# Tuning an antibody against KhpA

The starting design is an antibody Fv modelled against KhpA, an RNA-binding protein from Sporolactobacillus.

Target sequence: MEELIKAIVFPLIDDHEHVQIEKQEEPDHVTYVLTVAKQDMGKVIGRHGSVAEAVRTVVSAVGSAKGLDVRFLIRE

Starting design: VH: EVQLLESGGGLVQPGGSLRLSCAASGITGFGDYDMYWVRQAPGKGLEWIGSIWGGSSSNTYYADSAKGRFTISRDNSKNTLYLQMNSLRAEDTAVYYCARGLDPDTLAFDLWGQGTLVTVSS VL: DIQMTQSPSSLSASVGDRVTITCQASESYLDYNLAWYQQKPGKAPKLLIYRVDDLQSGVPSRFSGSGSGTDFTLTISSLQPEDFATYYCQQGYYDGTLIVTFGGGTKVEIK

Backbone model:
């Protein structure tokens, strides 16, 4: 999962050194929290949230194929 | 100076209609900004009513309280945003603000008009 | 829809006090589009903070934002007389549509 998120995000951003992905496990779901540099926030969100929504869709679909509820959050 | 100015508010009876305008001045590229309507009933908090995208698409979105009764439109050649309100109810009484989106990837409103009062009363 | 519960609804504080206002989302949030606004009586709201912790241009550095998940905080490090106002949090997200929700507001009174 982390490699998939990086594969989508790294081509879009400038500062790869600030990228962090935290996995937060809960009893009924898993959340991946992406941290990026402030200058890259707009690039991973996209116009009207289009990039963030696309990443969430892919992450959720991969999770569902494994019988997991997987969620995705972005922060700076 | 960059400014938004709402107009068209007033007293209207329940079931009536009203059209609000929001004139933008000093804004380069008005057509590229997402625009928003937010209302505030007397003594109450802020309520988002709806939005319209900037750019080549003019997609509109509405709060449940406005769906089917209110229509947002814009005329980018006049730097003007509109709110058409139909089937007005007493609970629509509020100050109506227009607001500009900071940019398309950020849901925050960095410029607001002064507001226009709509009173719905018999 | 995500609901925003803002607390306290009102507070009184002295000039120089550290003031903390909280905003709680009903669900974990998707893309951290959380903003804070200041509104003085008879005036339109003014943007203070966007994307949780980004300070808007022209806003004094005594204002700061923080938080993650469902819990968010606006802090005024040293309250000034001009900070008497009502404060609102606002979230927004895209999920096939656009949803924008404001908190109920926090009135700050200066003693």

Structures and binding effects here are all computed, so read every outcome as a prediction. Numbering runs sequentially along each chain, and residues without a VH or VL label belong to the target.

The Fv gathers around a target loop. VH Asp34, VH Trp53, VH Pro104 and VL Tyr94 all meet its His48, while VH Asp105 lies against helical Gly42 and Ile45. VL Leu30 touches Arg56, VL Asp54 forms a salt bridge with Lys38, and VL Asp53 and Asp54 both sit near Glu76.

Each trial starts from the best design so far and is judged against it. Substitutions carry forward only when they are predicted to improve binding.

## 1. VL Asp31→Thr/Tyr94→Arg

VL Asp31, in CDR-L1, grazes Ile45 and Ile74, while VL Tyr94, in CDR-L3, rests on His48. What happens when one loses a charge and the other gains one?

The pair is predicted to impair binding severely, leaving no reliable pose. Losing an aromatic partner for His48 may matter, but either substitution could be responsible.

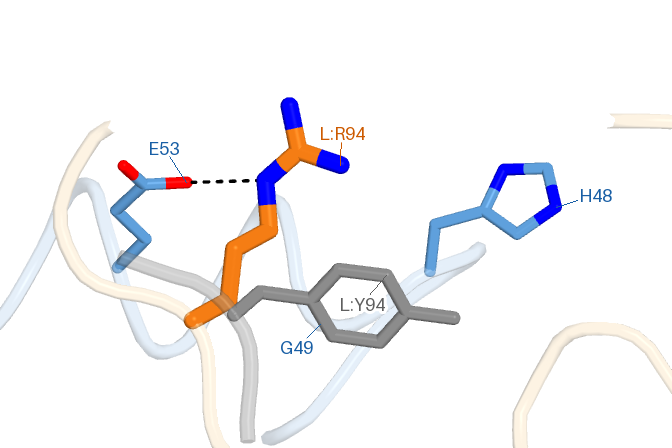
VL Tyr94→Arg near target His48, Gly49 and Glu53, with the old side chain gray, the new one orange and target residues blue. These views use one predicted model apiece and draw its polar contacts as dashes; the discussion ignores those that don't recur across predictions.

## 2. VL Arg51→Leu

VL Arg51, in CDR-L2, lightly touches Met41 and Glu76. How does a purely hydrophobic side chain fare here?

Leucine is predicted to impair binding, and the model cannot place the Fv with confidence. It might suit methionine, but it offers no positive charge to Glu76.

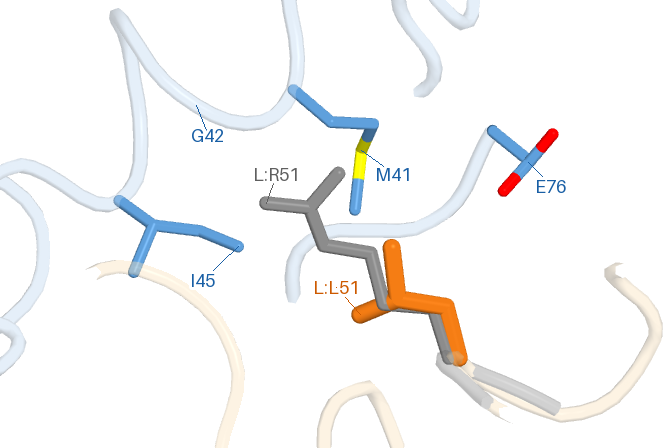
VL Arg51→Leu with target Met41, Ile45 and Glu76.

## 3. VH Trp53→Ser

VH Trp53, in CDR-H2, presses against His48. What does a small polar residue do in its place?

Serine is predicted to impair binding sharply, with no dependable pose. The histidine probably relies on the broad indole surface.

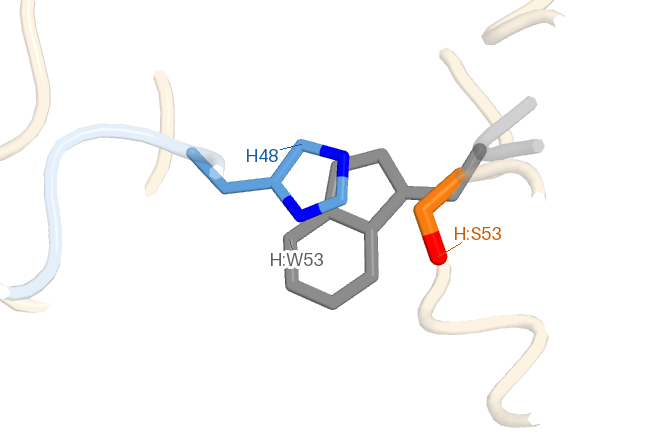
VH Trp53→Ser beside target His48.

## 4. VL Tyr94→Trp

VL Tyr94 also leans on His48. How does a larger ring compare?

Tryptophan is predicted to improve binding and joins the best design so far. It keeps His48 and reaches Gly49, so wider coverage of the loop may help in this setting.

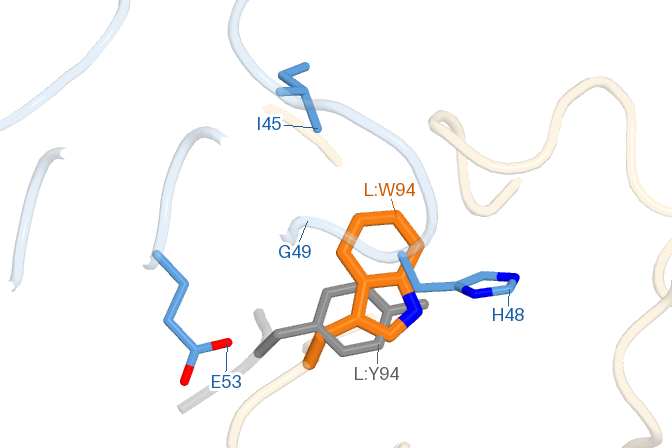
VL Tyr94→Trp with target Ile45, His48 and Gly49.

## 5. VH Asp34→Phe and VL Tyr32→Phe

VH Asp34, in CDR-H1, hydrogen-bonds to His48, and VL Tyr32, in CDR-L1, covers Met41 and Ile45. What follows when both become phenylalanine?

Together they are predicted to impair binding greatly, and no convincing pose emerges. Phenylalanine cannot make the aspartate's hydrogen bond, though the missing tyrosine hydroxyl could also count.

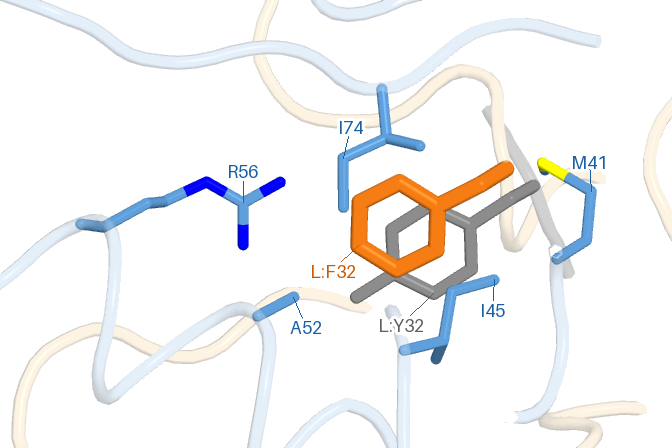
VL Tyr32→Phe near target Met41, Ile45 and Ile74.

## 6. VH Gly54→Val and VL Tyr32→Asp

VH Gly54, in CDR-H2, just brushes Arg47, while VL Tyr32 lies on Met41 and Ile45. What comes of enlarging one and charging the other?

This combination is predicted to impair binding severely, and the pose becomes uncertain. Valine may crowd its surroundings, and aspartate is a poor match for hydrophobic neighbours, but the two effects cannot be separated.

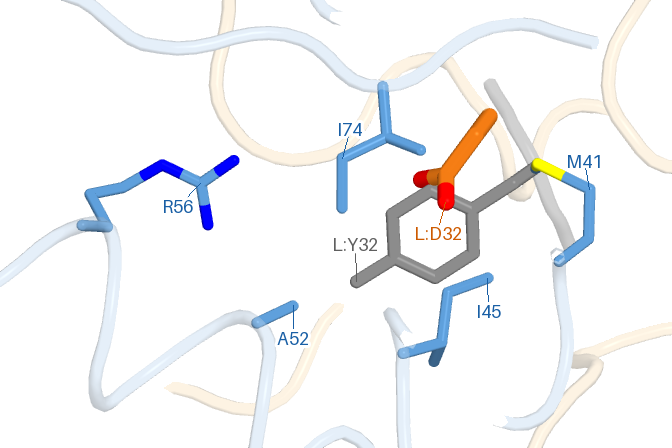
VL Tyr32→Asp near target Met41, Ile45 and Ile74.

## 7. VH Gly29→Asp and VL Leu30→Ile

VH Gly29, in CDR-H1, has no consistent target contact, and VL Leu30, in CDR-L1, now skims Arg56 and Leu73. What do an added acid and a shifted branch do?

Predicted binding is essentially unchanged, so neither is kept. The aspartate finds no steady partner and the isoleucine rests on Arg56, suggesting tolerant positions at the rim.

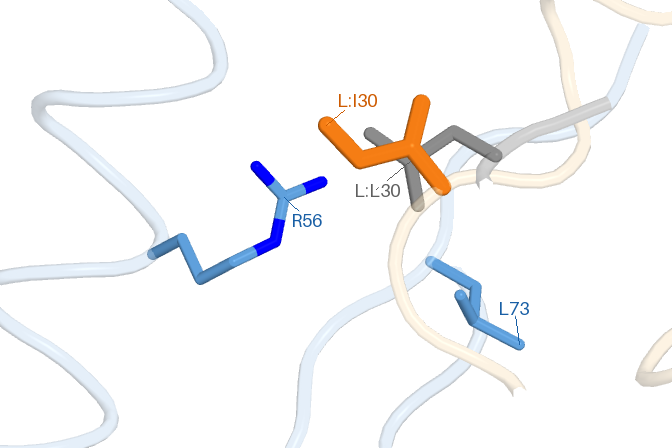
VL Leu30→Ile beside target Arg56 and Leu73.

## 8. VH Asp34→Tyr and VL Asp54→Glu

VH Asp34 bonds to His48, and VL Asp54, in CDR-L2, pairs with Lys38 near Glu76. How do longer polar side chains fare?

They are predicted to impair binding heavily, with no trustworthy pose. Tyrosine may be too bulky for the His48 bond, while glutamate retains a negative charge that could repel Glu76. Either might cause the loss.

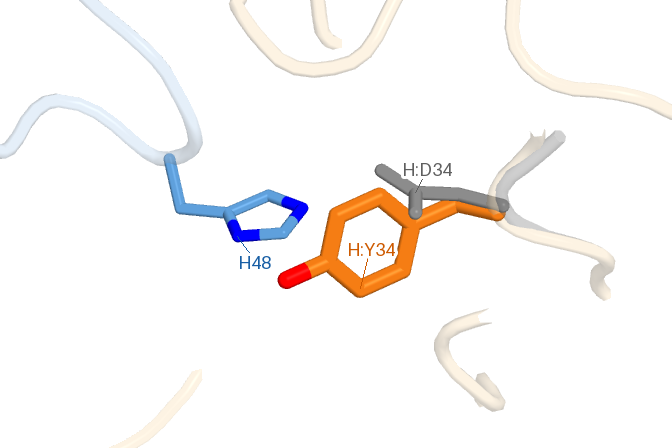
VH Asp34→Tyr beside target His48, laid onto the earlier design's pose.

## 9. VL Asp53→Lys/Asp54→Asn

Both CDR-L2 aspartates lie near acidic Glu76, and VL Asp54 also has its salt bridge to Lys38. What is the net effect of replacing them?

The pair is predicted to improve binding, and both carry forward. VL Lys53 lies against Glu76 and hydrogen-bonds to its backbone. VL Asn54 also bonds to Glu76 and still touches Lys38. Relieving repulsion probably outweighs the lost salt bridge, though the credit cannot be divided.

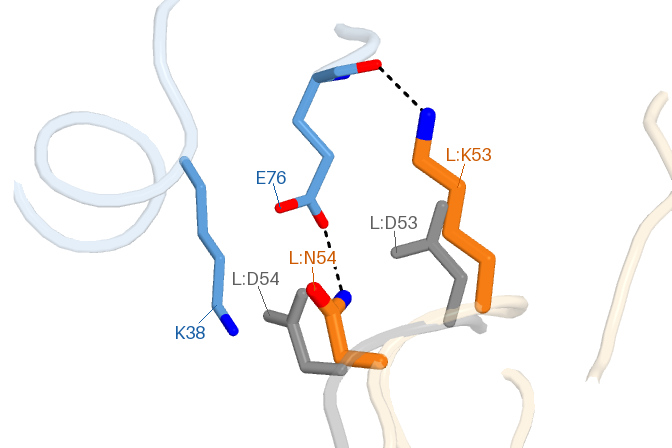
VL Asp53→Lys/Asp54→Asn with target Lys38 and Glu76.

## 10. VH Trp53→Phe and VL Asn54→Thr

VH Trp53 contacts His48, while VL Asn54 touches Lys38 and bonds to Glu76. How do smaller residues of similar character compare?

The changes are predicted to impair binding drastically, and the Fv has no well-defined placement. As with serine, shrinking the tryptophan may leave His48 poorly supported, but threonine could also miss Glu76.

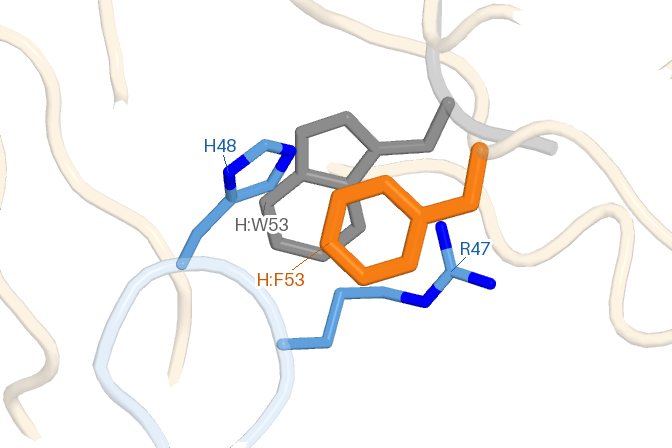
VH Trp53→Phe near target Arg47 and His48.

## 11. VH Gly54→Ile

VH Gly54 makes only glancing contact with Arg47. What does a branched side chain do on its own?

Isoleucine is predicted to impair binding severely, leaving no credible pose. So faint a contact does not explain this. The loop may need glycine's small size or backbone freedom.

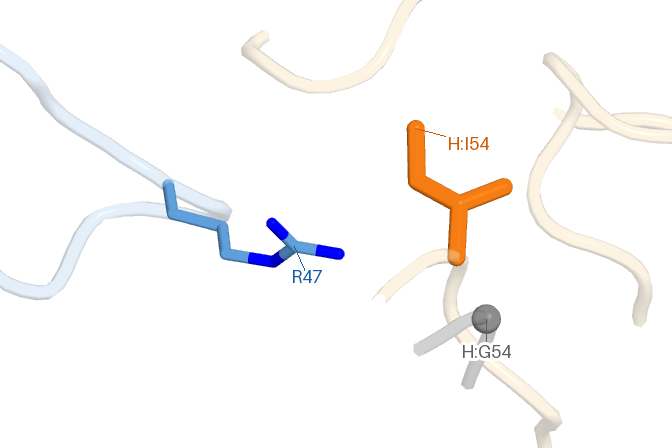
VH Gly54→Ile beside target Arg47.

## 12. VH Asp34→Glu

VH Asp34 holds His48 through a hydrogen bond. What difference does one extra methylene make?

Even with the charge preserved, glutamate is predicted to impair binding greatly, and the pose is unreliable. The bond probably needs aspartate's exact reach, which also fits the phenylalanine and tyrosine trials.

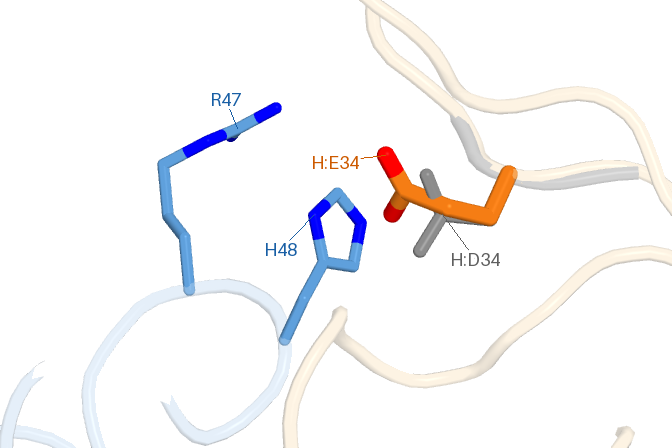
VH Asp34→Glu near target Arg47 and His48, laid onto the earlier design's pose.

## 13. VH Asp105→Tyr

VH Asp105, in CDR-H3, sits against Gly42 and Ile45. How does an aromatic residue compare on this uncharged patch?

Predicted binding hardly moves, and aspartate stays. Tyrosine touches the same two residues, so this contact seems to depend little on charge or size.

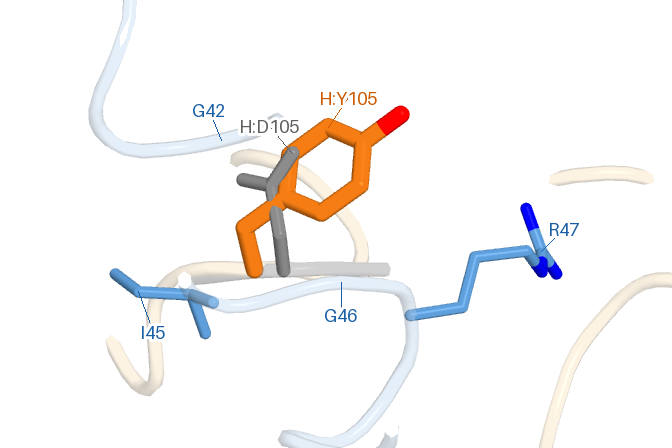
VH Asp105→Tyr with target Gly42 and Ile45.

## 14. VL Arg51→Tyr/Asn54→His

VL Arg51 now lies on Met41 and forms a salt bridge with Glu76. VL Asn54 touches Lys38 and bonds to Glu76. What do two rings do here?

They are predicted to impair binding sharply. VL Tyr51 covers Met41 and Ile45, VL His54 keeps both partners and the hydrogen bond, and VL Tyr50 gains contact with Lys38. The salt bridge disappears, however. Given the leucine trial, that is the likeliest cause, though histidine may contribute.

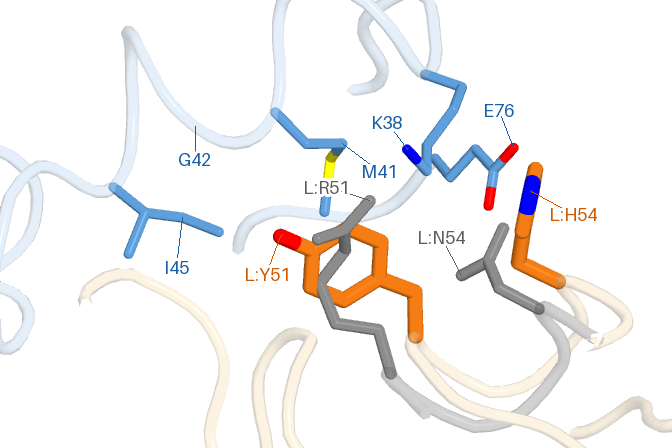
VL Arg51→Tyr/Asn54→His with target Lys38, Met41, Ile45 and Glu76.

## 15. VL Trp94→Thr

VL Trp94 now spans Ile45, His48 and Gly49. What happens with a much smaller residue?

Predicted binding stays about level, and tryptophan is retained. Threonine only grazes His48 and Gly49, so the contacts do not explain the result. Despite the earlier gain, a large ring appears dispensable in this design.

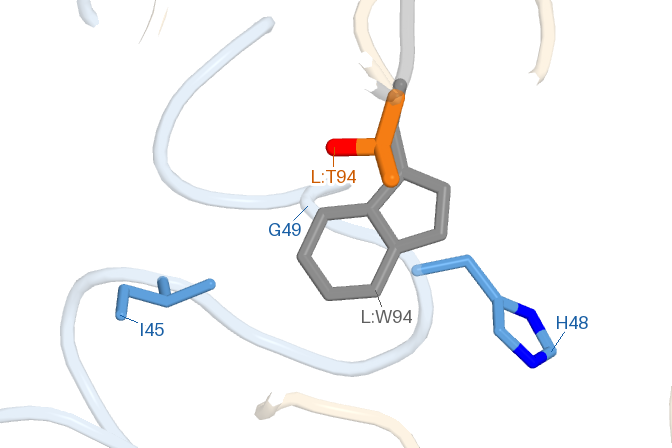
VL Trp94→Thr with target Ile45, His48 and Gly49.

## 16. VH Gly54→Ala

VH Gly54 still sits at the edge of Arg47. What does a single methyl group do?

Alanine is predicted to impair binding severely, again without a settled pose. This strengthens the inference that the loop has no spare room or adopts a shape that requires glycine.

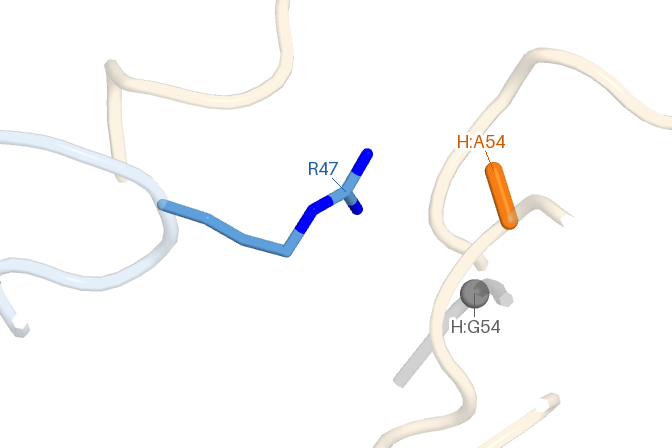
VH Gly54→Ala beside target Arg47.

## 17. VL Asp31→Glu

VL Asp31 now makes no lasting target contact. What does lengthening this acid do?

Glutamate is predicted to improve binding and is kept. It lies against Arg75, on a target strand, and forms a salt bridge with it, while VL Tyr32 loses contact with Met41. The extra reach probably brings the opposite charges together.

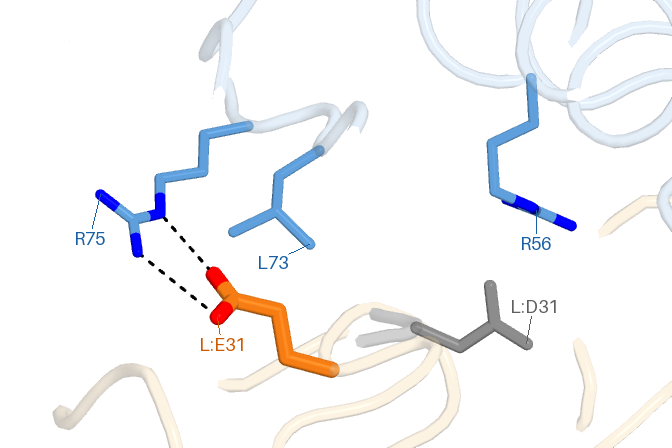
VL Asp31→Glu with target Arg56, Leu73 and Arg75.

## The best design

The best design overall carries VL Asp31→Glu/Asp53→Lys/Asp54→Asn/Tyr94→Trp, with VH unchanged. It is predicted to bind far better than the starting design, and its interface is modelled with confidence.

Final design: VH: EVQLLESGGGLVQPGGSLRLSCAASGITGFGDYDMYWVRQAPGKGLEWIGSIWGGSSSNTYYADSAKGRFTISRDNSKNTLYLQMNSLRAEDTAVYYCARGLDPDTLAFDLWGQGTLVTVSS VL: DIQMTQSPSSLSASVGDRVTITCQASESYLEYNLAWYQQKPGKAPKLLIYRVKNLQSGVPSRFSGSGSGTDFTLTISSLQPEDFATYYCQQGYWDGTLIVTFGGGTKVEIK

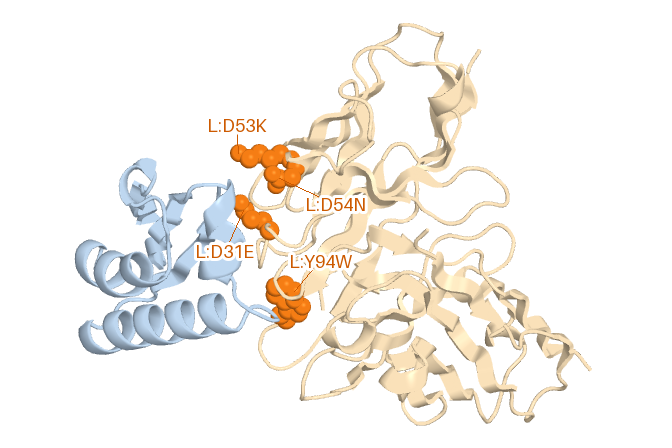
The whole final complex, with the target pale blue, the binder pale orange and the side chains that differ from the start as orange spheres.

## What KhpA wants from a binder

The predictions favor a precise fit around His48: a short acid at VH 34, tryptophan at VH 53 and glycine at VH 54. VH Pro104, never varied, adds a backbone hydrogen bond to His48 and contact with Arg47.

Around Glu76, they favor positive or neutral polar partners, namely VL Arg51, Lys53 and Asn54. Arg75 suits the long acid VL Glu31, and the untested VL Asp95 pairs with Arg56 despite lying near Glu53.

Hydrophobic Ile45 is covered by VL Tyr32 and VL Trp94. The tyrosine was only ever changed alongside other residues, so its importance is uncertain. VL 94 accepts threonine as well as tryptophan, VH 105 accepts tyrosine, and VH 29 and VL 30 also seem tolerant.

The predictions argue against enlarging VH Asp34 or Gly54, shrinking VH Trp53, trading the charge of VL Arg51 for hydrophobic contact, and clustering acids beside Glu76.